The starting design is a nanobody modelled against a DUF961 domain-containing protein from Bacillales, lying across a set of the target's strands and their neighbouring loops.

Target sequence: MSINVRDLLDASKLGKKGLVVEAPEPYTKYENGEKTDEIAGYRYQVILSASTWDKISIKVEESSPSIKKEQFQNDNPIPVIMEDLSANAYVTRDRRVGLSFKANSIHPEK

Starting nanobody: QVQLQESGGGLVQAGGSLRLSCAASGSSIPLRLVGWYRQAPGKQREFVAISVRKVEEYAGSVKGRFTISRDNAKNTVYLQMNSLEPEDTAVYYCNVWRNRRDYWGQGTQVTVSA

Co-folded model of the target and the binder:
Amino acid sequence: MSINVRDLLDASKLGKKGLVVEAPEPYTKYENGEKTDEIAGYRYQVILSASTWDKISIKVEESSPSIKKEQFQNDNPIPVIMEDLSANAYVTRDRRVGLSFKANSIHPEK
Amino acid sequence: QVQLQESGGGLVQAGGSLRLSCAASGSSIPLRLVGWYRQAPGKQREFVAISVRKVEEYAGSVKGRFTISRDNAKNTVYLQMNSLEPEDTAVYYCNVWRNRRDYWGQGTQVTVSA
Repeated sequence: MSINVRDLLDASKLGKKGLVVEAPEPYTKYENGEKTDEIAGYRYQVILSASTWDKISIKVEESSPSIKKEQFQNDNPIPVIMEDLSANAYVTRDRRVGLSFKANSIHPEK
Repeated sequence: QVQLQESGGGLVQAGGSLRLSCAASGSSIPLRLVGWYRQAPGKQREFVAISVRKVEEYAGSVKGRFTISRDNAKNTVYLQMNSLEPEDTAVYYCNVWRNRRDYWGQGTQVTVSA
């Protein structure tokens, strides 16, 4: 099939605002099927506060995270803006459809 | 590993009240991010209520009627449901987010008769 599922999915209904619930964690690049020691970006755990209130994991390709552990005063979540949120679909081992998410950027709301 | 068990569901007439409980076991760490979701037959699971520190939010259809609360000493989350309507009929699930993982209970049935 030449149709790419990512091109058919539209994440705009999930909104641009969210709540980051913990410090993002780095993920690394893979080259030729092998893990490198080079950081590809950061993975954010976000509550979709402008839509479903589901919790999702969003990858952002960036050299440093926009939010650090010290910014979570009293363990409160941080309001954020997500730019260009996109989704892709995949099939899990138990034959359910899963979603993966990426954004161009995630940054604190003011 | 956290395990969640919901209780308190049942059959109630419209206008009545129920209090759901969700007991968490397998951890002594206080609950931080907790929620309630529901699924009616033939529909997708939908948001009901969430509590995280200073943030509490409710689905529009239940706001003013339902209240989420917790007792951290007992590792238990509650959902007080007042002024119940037949449209509230569903299986209710509690949800806890910890250590980058969602934990879900097996659900408790709530049936509201006209």

Residues are numbered sequentially along each chain, not by an antibody scheme. All structures here are predicted, and each reported effect reflects how a model scores the interface, not a measurement.

In CDR1, R32 pairs with target D75 and hydrogen-bonds to the backbone of target V21 and D75, while L33 rests against target V21, I47 and K55. Framework residues Y37 and F47 and CDR2 residues I50 and E57 gather around target W53. Binder V52 and R53 meet the target's N74 to P77 loop. In CDR3, N95, W97 and D102 converge on target K55, and R100 pairs with target E22 and E25. Each design is compared with its parent, the best design up to that point.

## Design 1: D102W

D102W in CDR3 scores far below the parent. The aspartate forms a salt bridge with target K55, which a bulky, neutral indole cannot reproduce. The variant has no reliable predicted placement, so the lost charge pair is a plausible cause, but new contacts cannot be examined.

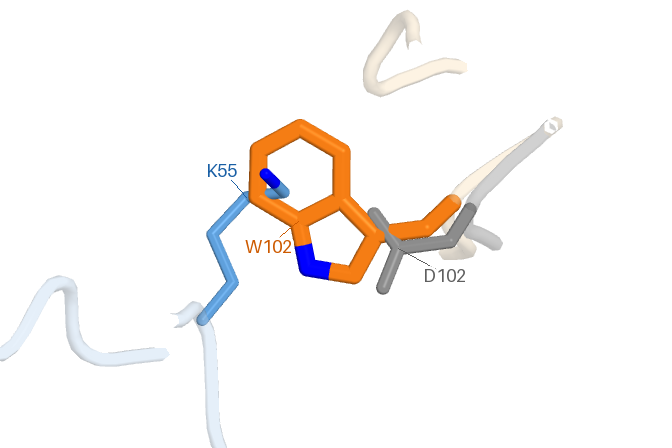
D102W near target K55, overlaid on the parent's pose, with the old side chain gray, the new one orange and target residues blue. In every panel, a dashed line is a polar contact in that particular model; some don't hold up in repeat predictions, and the text doesn't count them.

## Design 2: R32Q and E57Q

Together, R32Q and E57Q score below the parent. Binder Q57 lies against target W53 as the glutamate did, but Q32 keeps neither the arginine's salt bridge to target D75 nor its backbone hydrogen bonds. Binder R53 and N95 also lose hydrogen bonds. The change is more visible at position 32, though either substitution could contribute.

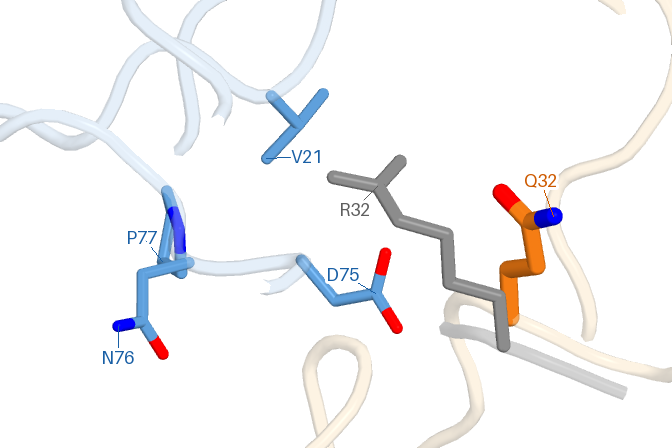
R32Q beside target V21, D75, N76 and P77.

## Design 3: N95D

N95D in CDR3 scores level with the parent and is not kept. The hydrogen bond to target K55 becomes a salt bridge. With binder D102 already paired to that lysine, a second carboxylate may add too little to outweigh the cost of shedding its surrounding water.

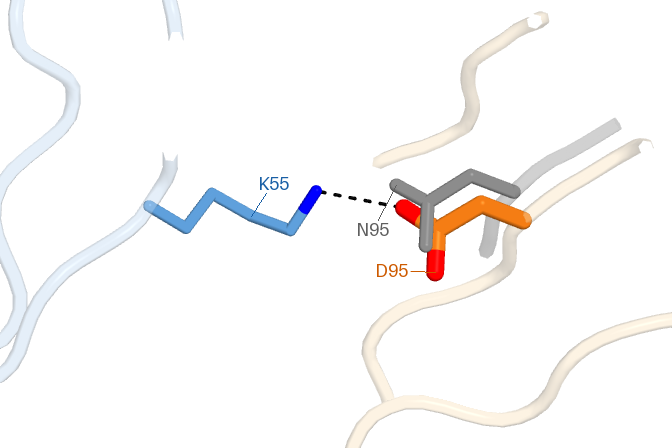
N95D beside target K55.

## Design 4: R32H and N95Q

The combination of R32H and N95Q scores above the parent. Surprisingly, neither new side chain holds a consistent contact: H32 gives up the arginine's links to target V21 and D75, and Q95 loses the hydrogen bond to target K55.

The gains appear in CDR2, where V52 now meets target V21 and I47, and R53 moves its hydrogen bond from the backbone of target N74 to that of V21. This resettling may explain the improvement. Both substitutions pass into the new parent.

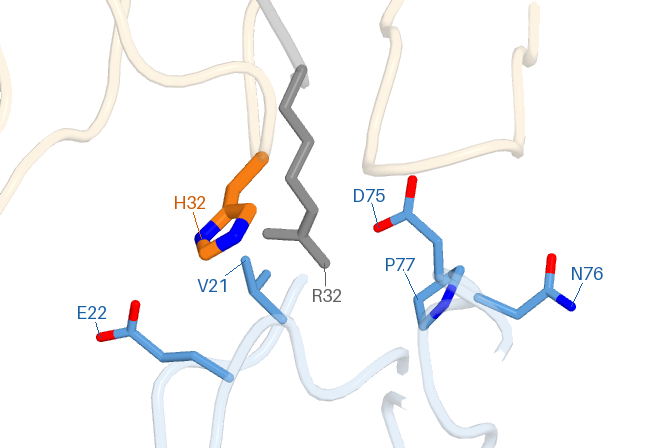
R32H among target V21, E22, D75, N76 and P77.

## Design 5: D102L

With D102L, the design scores far below the parent. Leucine is smaller than tryptophan, but it likewise removes the salt bridge to target K55 and leaves the model unsure where the nanobody sits. That two different hydrophobic side chains fare alike suggests the carboxylate matters.

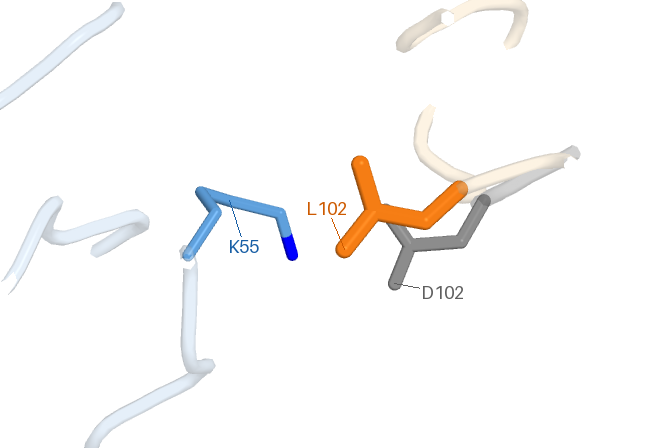
D102L near target K55, overlaid on the parent's pose.

## Design 6: L33I

L33I in CDR1 scores far below the parent. Isoleucine retains the leucine's current contacts with target I47 and K55 and adds V21, so the local contacts do not explain the drop. Its branch near the backbone may shift neighbouring loops: binder V52 leaves target V21, R53 leaves target F72, and K54 loses a backbone hydrogen bond with target D75. Binder R100 also approaches the similarly charged target R43.

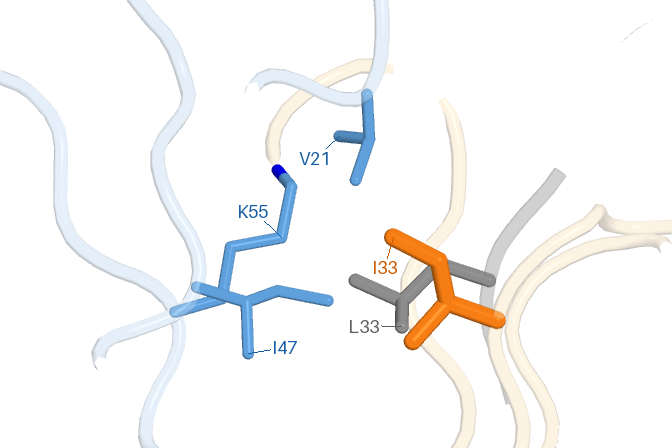
L33I against target V21, I47 and K55.

## Design 7: I50E and R53L

Two CDR2 substitutions, I50E and R53L, together score far below the parent. In the parent, I50 lies against target I47 and W53, while R53 stretches along target F72, D75, N76 and P77, pairing with D75 and hydrogen-bonding to the V21 backbone. The variant cannot be placed with confidence. Introducing a charge into a hydrophobic patch could be responsible, as could exchanging the arginine's polar bonds for a branched hydrocarbon.

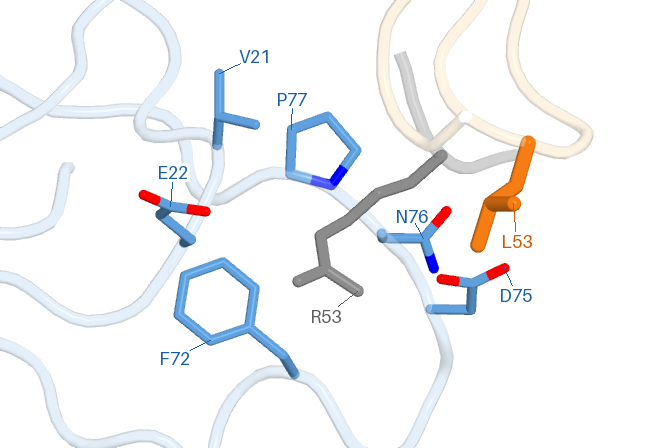
R53L near target V21, F72 and D75 to P77, overlaid on the parent's pose.

## Design 8: R53G and E57F

R53G with E57F scores above the parent. Glycine surrenders the arginine's extensive contacts and only grazes target N74, D75 and N76. Binder F57 keeps the contact with target W53 and extends to L19, hydrophobic neighbours that suit an aromatic ring better than a carboxylate.

Binder H32 now hydrogen-bonds to the target V21 backbone and rests against D75, perhaps using room the arginine has vacated. Binder K54 gains target N74, although I50 and V52 each lose a hydrophobic contact. The effects of the two substitutions cannot be separated, and both are carried forward.

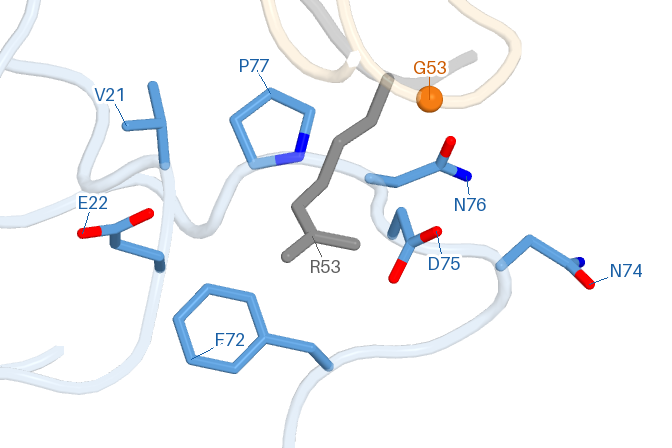
R53G beside target V21, F72 and the N74 to P77 loop.

## Design 9: F57W and W97D

The design carrying F57W and W97D scores below the parent. Binder W57 keeps target L19 and W53 and adds P77. In CDR3, D97 gains a salt bridge to target K55 but loses the tryptophan's hydrogen bond to E22 and its packing against E22 and Q45. It also puts a negative charge near E22. Repulsion and lost surface may outweigh the new pair, though the larger ring at 57 could share the cost.

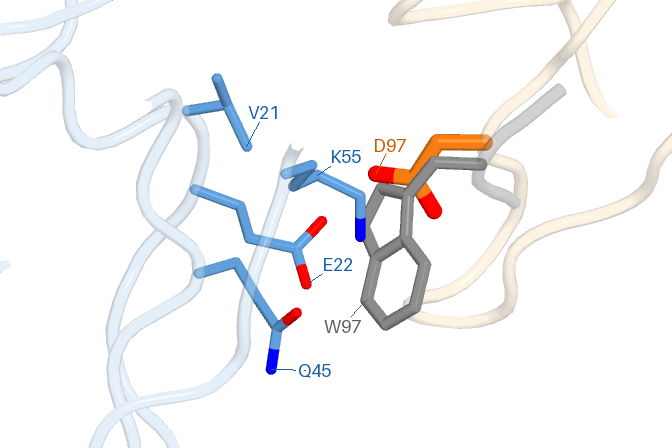
W97D among target V21, E22, Q45 and K55.

## Design 10: L33F and F57D

L33F and F57D jointly score far below the parent. Binder F33 still meets target I47 and K55 but loses V21, as does binder V52. Binder D57 stays by target W53 but no longer reaches L19. Several CDR2 residues gain contacts, yet these apparently do not compensate for a changed fit at 33, a charge on hydrophobic surface at 57, or both.

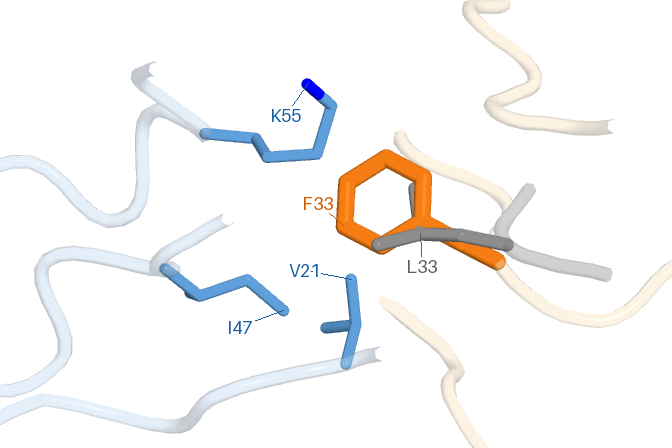
L33F against target V21, I47 and K55.

## Design 11: Q95N

Q95N, a return to the starting residue, scores above the parent and is retained. Shorter by one methylene, asparagine restores the hydrogen bond to target K55. Binder Y37 now bonds to that lysine too, and F57 reaches target P77, although W97 loses its hold on target E22 and R100 moves near target R43.

The shorter amide seems better placed for the lysine. This result also suggests, without proving it, that R32H supplied the gain in design 4.

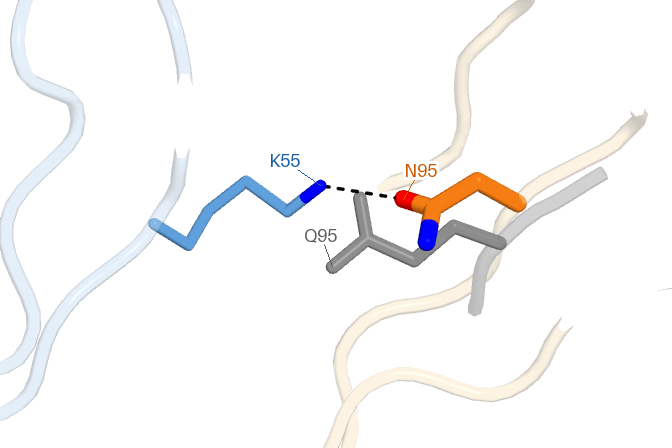
Q95N beside target K55.

## Design 12: D102P

D102P scores below the parent. Proline loses the salt bridge to target K55 and finds no lasting partner, while binder I50 regains target W53. The drop is milder than with tryptophan or leucine, albeit from a different parent. All these replacements remove the negative charge, the simplest explanation for their shared direction.

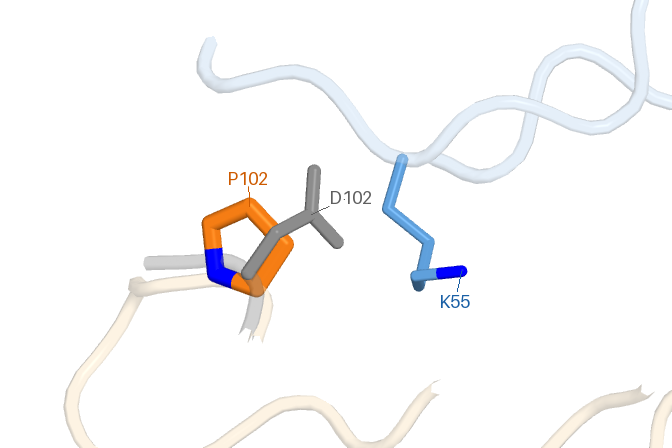
D102P beside target K55.

## Design 13: L33E and R100E

Combining L33E with R100E gives a design that scores far below the parent. Binder E33 keeps only target V21, losing I47 and K55. In CDR3, the charge reversal trades a salt bridge with target E25 for one with R43, formerly a like-charged neighbour, and adds a hydrogen bond to Q45. Since that exchange looks reasonable, the loss of hydrophobic packing at 33 is the likelier cause, though it is not isolated.

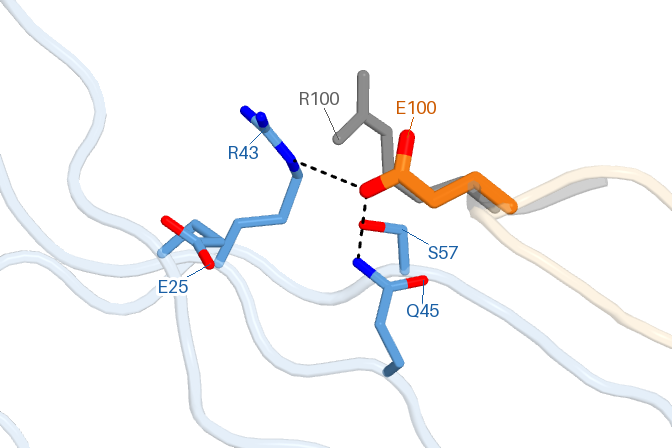
R100E among target E25, R43, Q45 and S57.

## Design 14: L33N and R100L

L33N paired with R100L also scores far below the parent. The small, polar N33 merely brushes target V21 and E22, and L100 keeps target Q45 but cannot pair with E25. Binder W97 shifts onto target V21 and I47, the surface the leucine had covered. Binder Y37 and N95 lose their hydrogen bonds to target K55, and H32 its bond to the V21 backbone, suggesting a disturbance that spreads well beyond the substituted sites.

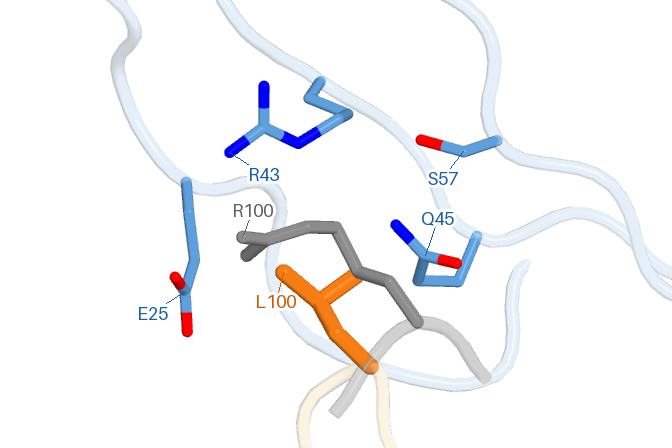
R100L among target E25, R43, Q45 and S57.

## Design 15: G53L and V55F

G53L and V55F in CDR2 score far below the parent. Both add contacts: L53 meets target V21, D75, N76 and P77, and F55 extends the valine's contact with P77 to N76. However, binder H32 loses target V21 and D75, and Y37 loses its hydrogen bond to target K55. The added bulk may displace interactions worth more than those it creates.

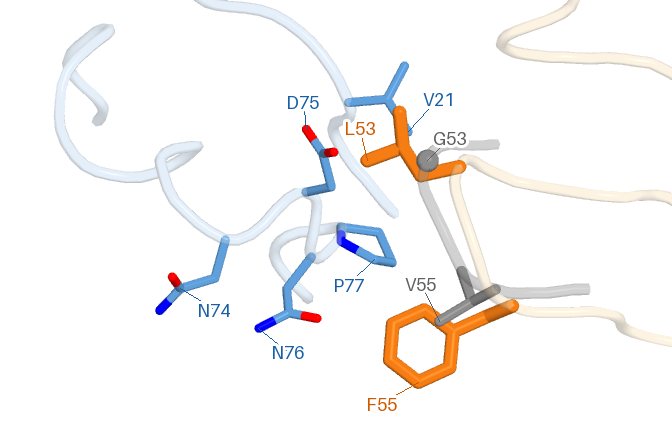
G53L and V55F beside target V21 and the N74 to P77 loop.

## Design 16: L33F and G53F

The aromatic pair L33F and G53F scores far below the parent. Binder F53 spreads over target V21, F72 and D75 to P77, but F33 retains only V21, losing I47 and K55. Once again, filling position 53 coincides with H32 losing target V21 and D75, consistent with competition for space. Either ring could account for the drop.

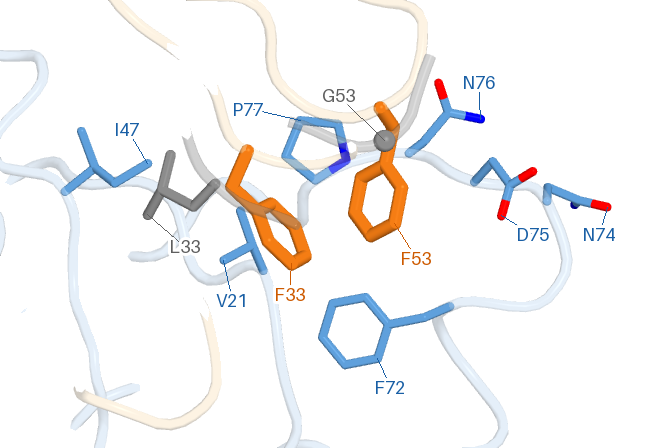
G53F and L33F among target V21, I47, F72 and the N74 to P77 loop.

## What the target asks of a binder

Design 11 is the best overall. It differs from the start by R32H, R53G and E57F, scores far above it, and has a confidently predicted interface.

Final nanobody: QVQLQESGGGLVQAGGSLRLSCAASGSSIPLHLVGWYRQAPGKQREFVAISVGKVEFYAGSVKGRFTISRDNAKNTVYLQMNSLEPEDTAVYYCNVWRNRRDYWGQGTQVTVSA

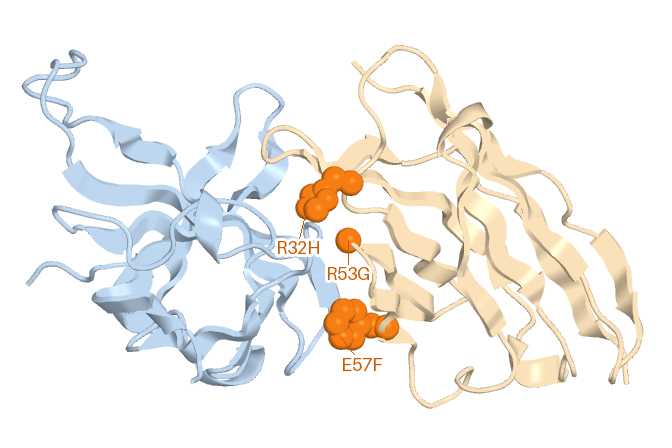
The final complex, with the target pale blue, the binder pale orange and side chains that differ from the start shown as orange spheres.

The predictions favor surrounding target K55 with polar partners: a salt bridge from binder D102 and hydrogen bonds from N95 and Y37, with W97 alongside. Aspartate at 95 brings no gain, and glutamine does less well than asparagine. Binder R100 pairs with target E25, but its importance is uncertain because it is never changed alone.

On the hydrophobic surface, the predictions favor leucine at binder position 33 against target V21, I47 and K55, supported by I50 and V52. Every design replacing that leucine scores far lower, even with isoleucine as the only change. Around target W53 and L19, the favored arrangement has binder F47 and F57 providing aromatic packing. Near the target's D75 loop, it pairs H32 with a glycine at 53 that appears to leave it room.

The changes to avoid, on these predictions, are removing the charge at 102, reshaping position 33 and, with less certainty, placing acids at 50, 57 or 97 or bulky hydrophobic side chains at 53.